The binder covered a patch of the HTH-type transcriptional regulator LeuO, from Gammaproteobacteria, made up of a helix near the end of the target chain and the loops beside it. The binder was a minibinder of 84 residues with two helices.

Target sequence: MTKPDFNLLSVFLTVYELRSITTAAESLNMTQPGVSTALKRLKKQIGVELFVREGRGISPTHAAVQLANDIRPALEQMSRALLHINHFTPQTERTFNVLVNEVALQLLHPKVEKSLLFEKCRIQFNPVPRTESRLLEMLSLQKADLAIDVGKVNGQSFQTLPLFNEELRLICAKSHPRIDDKISATQYYAEKHITLRLRRSNLFAADYFTKENLSERIISAECESLSSMMALVGESECVGMTGHLFAEKYAKLHDLKVLESPFTGENIVHQLIWHKRNQHSPANLWLRNALCELIKDSAV

Starting design: SKKEENLKEFLSILKQIPQVVIVWAKYIAGLIKAHLEEMAEDGGDDDEEELKEFLEYLKEVLKSAREQFKRNLKRLMKAYKKIQ

The two are predicted to dock like this:
């Protein structure tokens, strides 16, 4: 017995269900001779008659009835498997790789962990790469499904969508000896600073998000994370700057006060970033819609 | 308290159900919009077969939605029993 041809089994089942070669040919978008040839090839492979002429039409043999009953569930299962590969559903077990900055991670991870939306689909959050070129490479090669970060994305092959905004704030210890409830530009430059560089631009966050050109400051430390910056600011007489959502979430933990910047801030836009080829991908569409809806929930 | 934690869990699940409905609705609408845009760009040639395949896919998506809503209801009822 030769290896079965599954295309022939599909033709067989269609003829079996419709009891007509003519109707099956129409359904399969084939010619009548094409259908007849396929049935003859299948008969040769399995060695038994599947249809006999009976009156004006065809009737299945006992072998055909058995074959149809045996293969129908298998072909349906194969069809569903192919549909799932080609057409994502949220019930497909899948892990998405989402690249995030520290703010996006801290705001989204608790919401995702509590969400009914991500029972079968899971998110692995990973840090945004240090360079623009590496970020765009990871999205292009589909090593990541989405990214969430601040800053302009340079490339015509990528789409962005604003996800949430922050406003720049100054932080200092609650016990700061010179700063009460406001800080002037003169006092800002008189204080020592703990700062952080944005990963992709490598600029200080304060400079990037301030409209004015900031003069040189006394930098006491440069941190790799906002969390480290906040901890050091709280244990010193230094000042730092961060977005208001991150500050509101963590300032109390570090005994910080959060003040208005003495300068005009740019809007800090955290945006979804994806490759255009995934614009109509069902999986990417689900992920984007779910994250957009989760961020609207102000409860942590 | 254990009773207070159980109530928080129940309310959390209950509050999320409208959110899940919204995401599914936007997802399905997005799938339909994307398919219609693809048909318009391709000039609509073999549309009957592509439409039939899309409708079968949409049927599977709707079945998937129903299964998630059933699981969500089961979770809600389980959480409700914990606060009884």
């Amino acid at each position: 017995m030769t290896k079965p041809d599954f295309n022939l089994l599909s033709v067989f089942l269609t003829v079996y269900e419709l009891r007509s070669i003519t109707t099956a040919a129409e359904s399969l978008n084939m010619t009548q001779p094409g259908v007849s040839t396929a049935l003859k090839r299948l008969k040769k492979q399995i060695g038994v008659e599947l249809f006999v002429r009976e009156g004006r039409g065809i009737s299945p043999t006992h072998a055909a009835v058995q074959l149809a009953n045996d293969i129908r569930p298998a072909l349906e299962q194969m069809s569903r498997a192919l549909l799932h590969i080609n057409h994502f559903t949220p019930q497909t077990e899948r892990t998405f790789n989402v690249l995030v900055n520290e703010v996006a991670l801290q705001l989204l991870h608790p919401k995702v962990e509590k969400s009914l939306l991500f029972e079968k689909c899971r998110i692995q959050f990973n840090p945004v790469p240090r360079t623009e070129s590496r970020l765009l490479e990871m999205l292009s090669l589909q090593k990541a499904d989405l990214a969430i970060d601040v800053g302009k994305v340079n490339g015509q092959s990528f789409q962005t969508l604003p996800l949430f905004n922050e406003e720049l704030r100054l932080i200092c210890a609650k016990s700061h000896p010179r700063i009460d409830d406001k800080i002037s530009a003169t006092q800002y430059y008189a204080e020592k600073h703990i700062t952080l560089r944005l990963r992709r631009s490598n600029l200080f966050a304060a400079d990037y998000f301030t409209k004015e050109n900031l003069s040189e400051r006394i930098i006491s430390a440069e941190c790799e994370s906002l969390s480290s910056m906040m901890a050091l600011v709280g244990e010193s007489e230094c000042v730092g700057m961060t977005g208001h959502l991150f500050a509101e979430k963590y300032a109390k933990l570090h005994d910080l006060k959060v003040l208005e910047s003495p300068f005009t801030g740019e809007n800090i836009v955290h945006q979804l970033i994806w490759h255009k080829r995934n614009q109509h991908s069902p999986a990417n569409l689900w992920l984007r819609n779910a994250l957009c809806e989760l961020i609207k929930d102000s409860a942590v | 308290s254990k009773k207070e934690e159980n109530l928080k869990e129940f309310l959390s699940i209950l509050k999320q159900i409208p959110q899940v409905v919204i995401v599914w609705a936007k997802y399905i609408a997005g799938l339909i919009k994307a398919h219609l845009e693809e048909m318009a760009e391709d000039g609509g040639d073999d549309d009957e077969e592509e439409l039939k395949e899309f409708l079968e896919y949409l049927k599977e998506v709707l079945k998937s939605a129903r299964e998630q809503f059933k699981r969500n209801l089961k979770r809600l009822m389980k959480a409700y029993k914990k606060i009884q």

The patch had a hydrophobic middle, formed by the target's Pro90, Leu116, Leu117, Pro282, Leu285 and Trp286, with acidic Glu119 and Glu293 at its edges. All structures and binding outcomes here were computed, not measured.

## Q68E

The binder's Gln68, in helix 2, hydrogen-bonded to the backbone of the target's Leu116. Our model estimated that Q68E left binding about the same. Glu68 lost that bond and sat near the like-charged target Glu119, while binder Arg71 and Asn72 lost contacts too. These losses did not account for the neutral result, and the substitution was not kept.

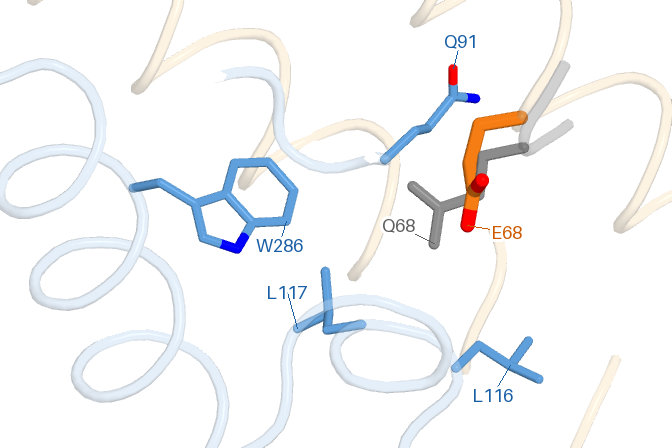
Q68E with target Gln91, Leu116, Leu117 and Trp286; in the close-ups the old side chain is gray, the new one orange and the target's residues blue. Each close-up shows one of several predicted models, with close polar atoms joined by dashes; the text follows the consensus of the predictions, so the two can differ.

## Q16N

In helix 1, the binder's Gln16 hydrogen-bonded to the backbone of target Lys114 and Leu116 and lay against Leu116. For Q16N, the model expected binding to fall. Asn16 still touched Leu116 but made neither bond, and binder Arg75 also lost contact with that leucine. Being one carbon shorter, asparagine probably could not bring its amide to the loop backbone. Gln16 stayed.

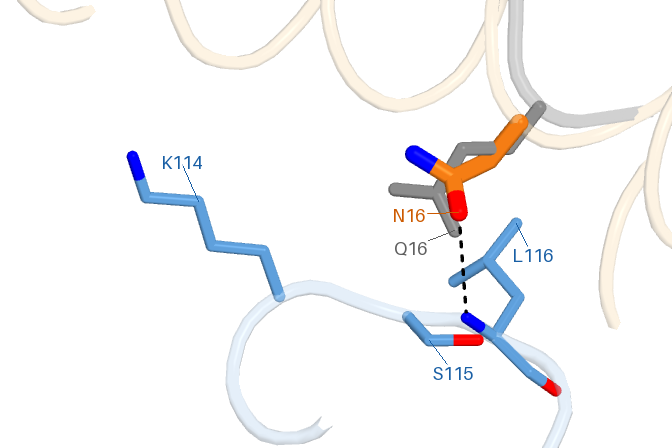
Q16N with target Lys114, Ser115 and Leu116.

## Q68H

This mutant put histidine in place of the binder's Gln68, which bonded to the backbone of target Leu116. Against the best design so far, the Q68H mutant won on predicted affinity and was carried forward. His68 kept the backbone bond, while binder Tyr57 lost its bond to the backbone of target Phe88. The contacts did not explain the gain, though a rigid ring may have suited the site better than a flexible amide.

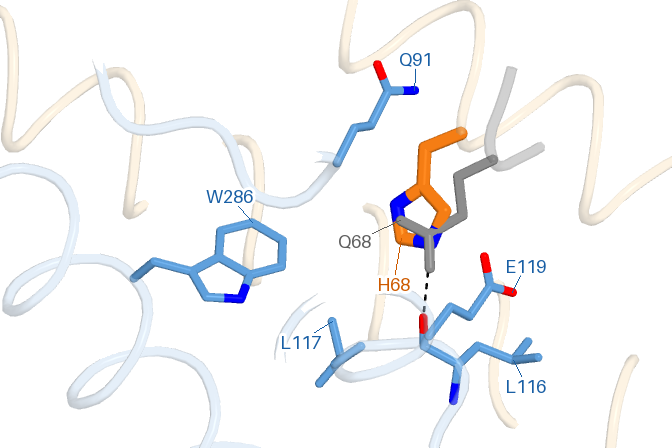
Q68H with target Gln91, Leu116, Leu117, Glu119 and Trp286.

## E60K

The binder's Glu60, in helix 2, only grazed target Arg80. Introducing E60K kept the predicted affinity roughly level. Lys60 had no lasting target contact, which probably made the charge reversal harmless. Elsewhere, binder Lys15 gained a salt bridge to target Asp297 and the Tyr57 bond returned, but the mutant was not adopted.

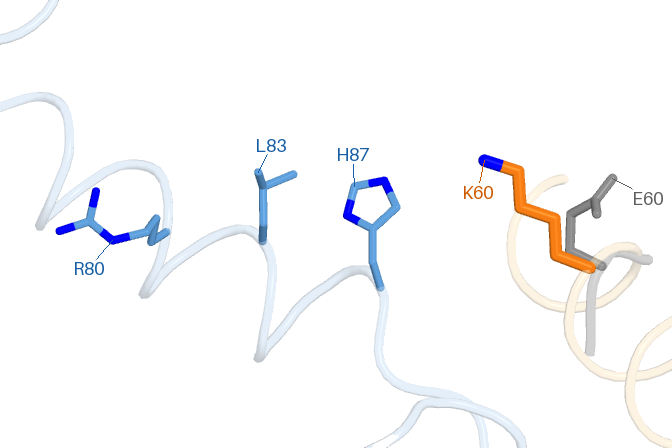
E60K with target Arg80, Leu83 and His87.

## E60S

The same binder glutamate, with its faint contact to target Arg80, was changed to serine. Our model estimated that E60S made little difference to binding. Ser60 made no stable contact, suggesting that neither size nor charge mattered much here. Glu60 remained.

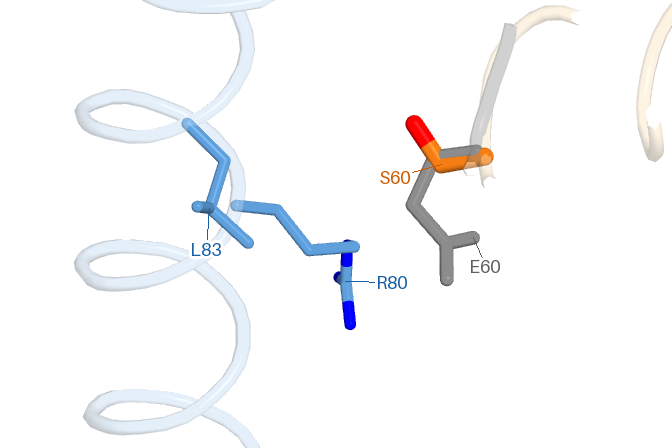
E60S with target Arg80 and Leu83.

## R75Q

The binder's Arg75, in helix 2, formed a salt bridge with target Glu119. For R75Q, the model expected binding to hold about steady. Gln75 hydrogen-bonded to the same glutamate, so a neutral polar partner seemed to be enough. Arg75 was retained.

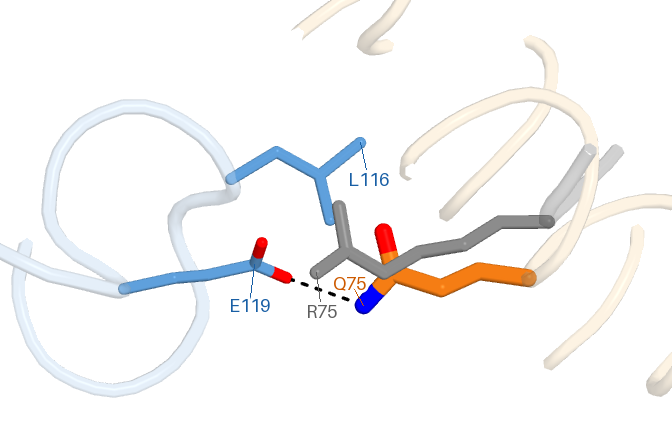
R75Q with target Leu116 and Glu119.

## V23I

The binder's Val23, in helix 1, nestled among target Leu117, Trp286, Asn289, Ala290 and Glu293. Against the best design so far, the V23I mutant lost heavily on predicted affinity and was dropped. Ile23 touched the same residues except Asn289, and binder Gln19 and Ile22 came away from Glu293. New contacts by binder Tyr57 and Ser64 did not compensate. Valine probably filled the pocket already, so one more carbon pushed helix 1 out of position.

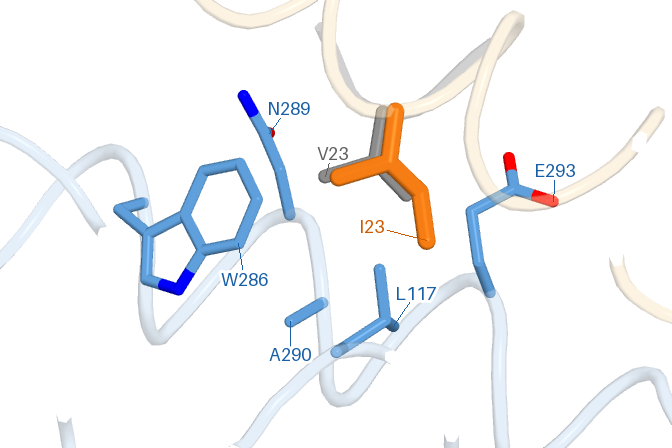
V23I with target Leu117, Trp286, Asn289, Ala290 and Glu293.

## L31R

Further along helix 1, the binder's Leu31 rested against target Pro282. Introducing L31R sharply lowered the predicted affinity, and Leu31 stayed. Arg31 touched Pro282 and Leu285 and hydrogen-bonded to the backbone of target His280, while binder Tyr27, Tyr57 and Arg71 also gained contacts. The added contacts did not explain the loss. One possibility was that holding a charge against this nonpolar surface cost more than they repaid.

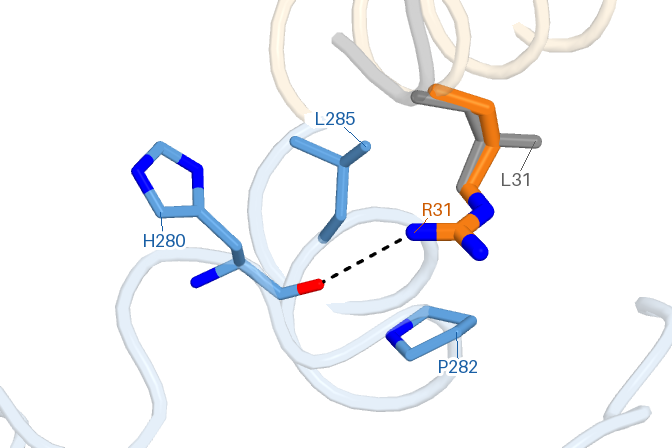
L31R with target His280, Pro282 and Leu285.

## Y27W

The binder's Tyr27, in helix 1, lay across target Pro90, Pro282, Leu285 and Trp286. Our model estimated that Y27W boosted binding, and this mutant became the best design so far. Trp27 kept those contacts, reached target Phe88 and hydrogen-bonded to the backbone of Pro282. Binder Tyr57 also touched Pro282 and regained its bond to Phe88. The larger indole probably covered the hydrophobic patch more fully, with its NH available to the backbone carbonyl.

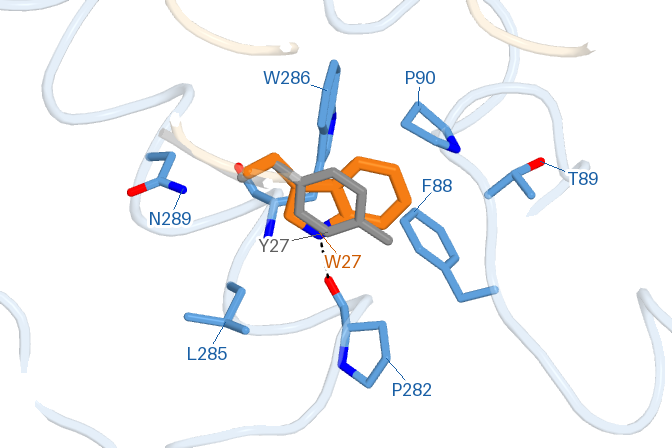
Y27W with target Phe88, Pro90, Pro282, Leu285 and Trp286.

## K26R

The binder's Lys26, in helix 1, made a salt bridge with target Glu293 and sat near the like-charged target Lys296. For K26R, the model expected binding to stay much as it was. Arg26 had the same attraction and the same repulsion, so the two basic residues appeared interchangeable. Lys26 was kept.

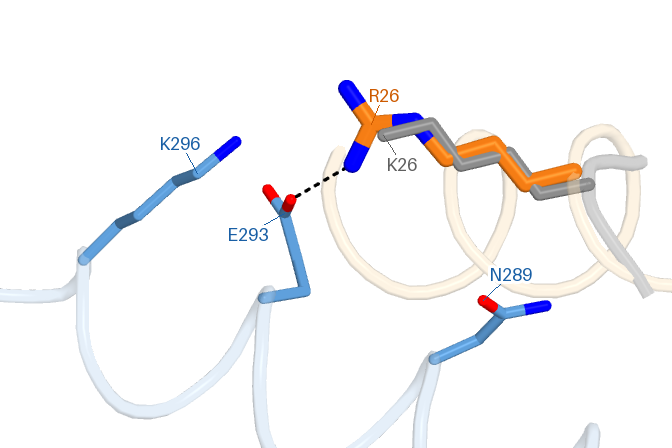
K26R with target Asn289, Glu293 and Lys296.

## Q19R

In helix 1, the binder's Gln19 leaned on target Glu293 and hydrogen-bonded to target Asp297. Against the best design so far, the Q19R mutant roughly tied on predicted affinity and was not adopted. Arg19 touched both acids, formed salt bridges with them and bonded to the Glu293 backbone. Competition from water at this edge may have left those pairings worth little.

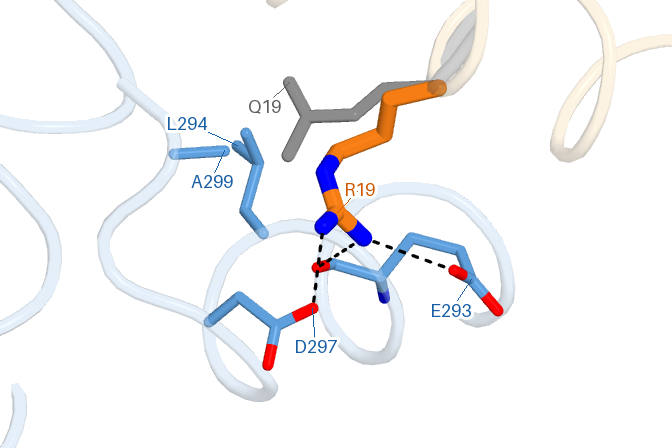
Q19R with target Glu293, Leu294 and Asp297.

## E50K

The binder's Glu50, in helix 2, had no consistent contact with the target. Introducing E50K left the predicted affinity essentially unchanged. Lys50 had none either, so the reversed charge was probably too distant to matter. Glu50 stayed.

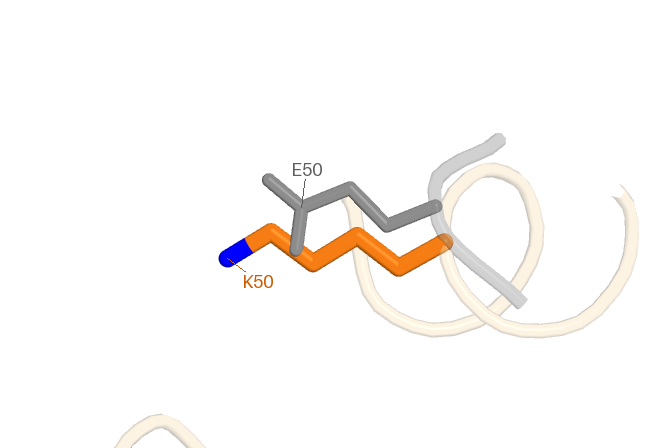
E50K, with no target residue near enough to be drawn.

## Q19L

Here leucine replaced the binder's Gln19, which touched target Glu293 and bonded to Asp297. Our model estimated that Q19L did not appreciably change binding. Leu19 gave up the bond but lay against target Leu117, Glu293 and Asp297. Binder Lys26 gained packing with Glu293, and Val23 lost it with Asn289. Position 19 thus seemed to accept polar, basic and nonpolar side chains alike, and glutamine remained.

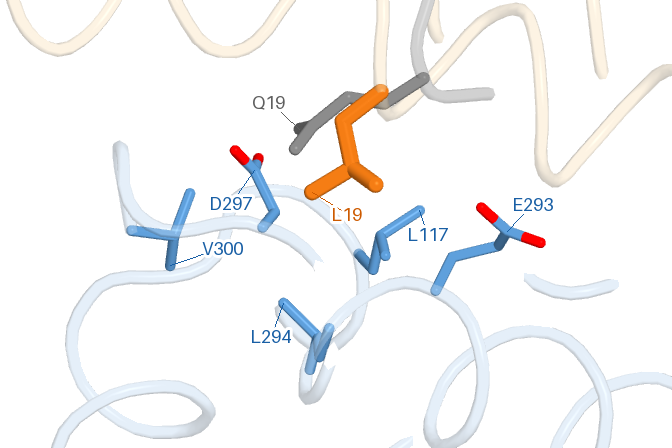
Q19L with target Leu117, Glu293, Leu294 and Asp297.

## D45E

The binder's Asp45, in the loop between its helices, made no lasting target contact. For D45E, the model expected binding to hold near its previous level. Glu45 likewise stayed clear of the target, so its extra length presumably had nothing to reach. It was not carried forward.

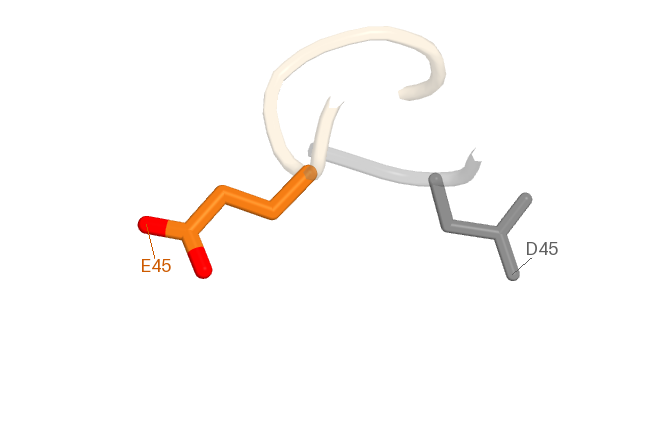
D45E, with no target residue close enough to show.

## E60K with Trp27 present

E60K was tried again in the design that now carried Trp27, where the binder's Glu60 brushed target Thr89. Against the best design so far, the mutant came out about even on predicted affinity. Lys60 only skimmed target His87, again suggesting a peripheral position. Glu60 was retained.

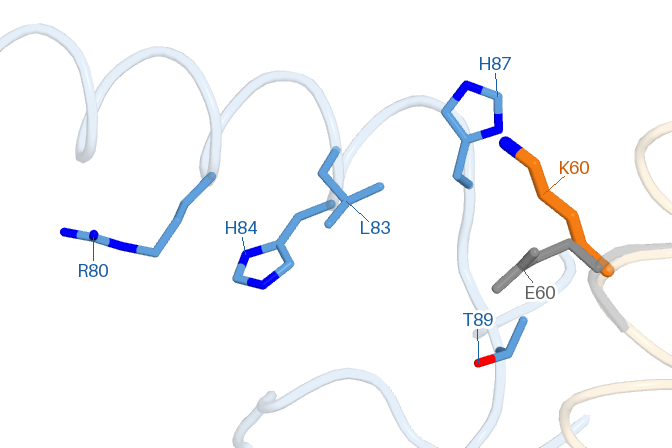
E60K with target Arg80, His84, His87 and Thr89.

## I83L

The binder's Ile83, at the end of helix 2, did not engage the target. Introducing I83L kept the predicted affinity about the same. Leu83 did not engage it either, and a swap between similar side chains away from the interface probably changed little. Ile83 stayed.

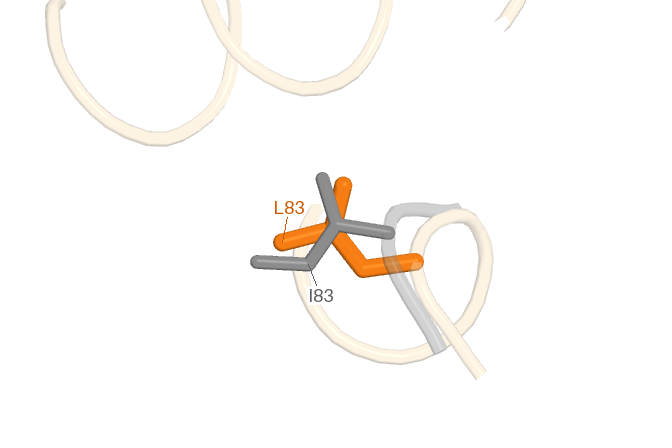
I83L, with no target residue within drawing range.

## A34N

The binder's Ala34, in helix 1, touched target His280. Our model estimated that A34N left binding largely unchanged. Asn34 kept the contact and added a hydrogen bond to His280, which may simply have replaced a bond to water. The substitution was not kept.

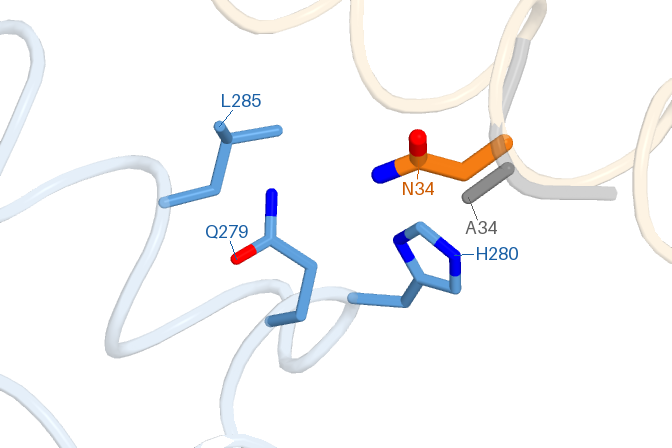
A34N with target Gln279, His280 and Leu285.

## What the predictions favored

The best design overall carried Q68H and Y27W. It was predicted to bind far better than the starting design, and its interface was modelled with confidence.

Final design: SKKEENLKEFLSILKQIPQVVIVWAKWIAGLIKAHLEEMAEDGGDDDEEELKEFLEYLKEVLKSAREHFKRNLKRLMKAYKKIQ

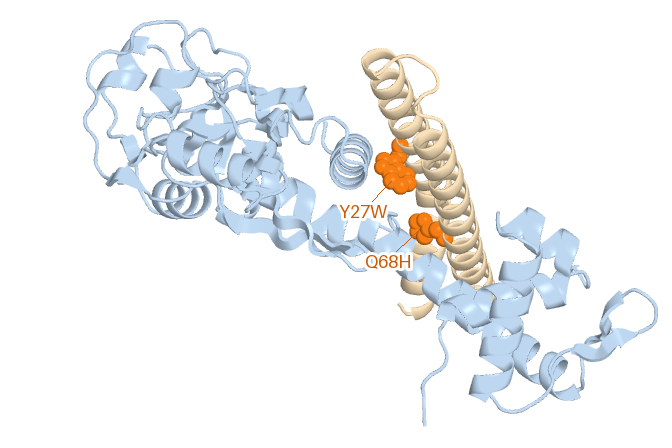
The whole final complex, with the target pale blue, the binder pale orange and the side chains that differ from the start as orange spheres.

The predictions favored a close hydrophobic fit along the binder's helix 1. That meant a small valine at 23 beside target Leu117 and Trp286, a large tryptophan at 27 across Phe88, Pro90, Pro282, Leu285 and Trp286, and a nonpolar leucine at 31 against Pro282. At the target loop around Leu116, they favored glutamine at binder position 16, long enough to reach the backbone, and histidine at 68.

Binder positions 19, 26, 34 and 75 tolerated the substitutions tried, and extra salt bridges or hydrogen bonds at 19 and 34 brought no clear predicted gain. Neither did changes at 45, 50, 60 and 83, which had little or no target contact. The changes to avoid, according to the model, were a shorter side chain at 16 and, above all, extra bulk at 23 or a charged arginine at 31.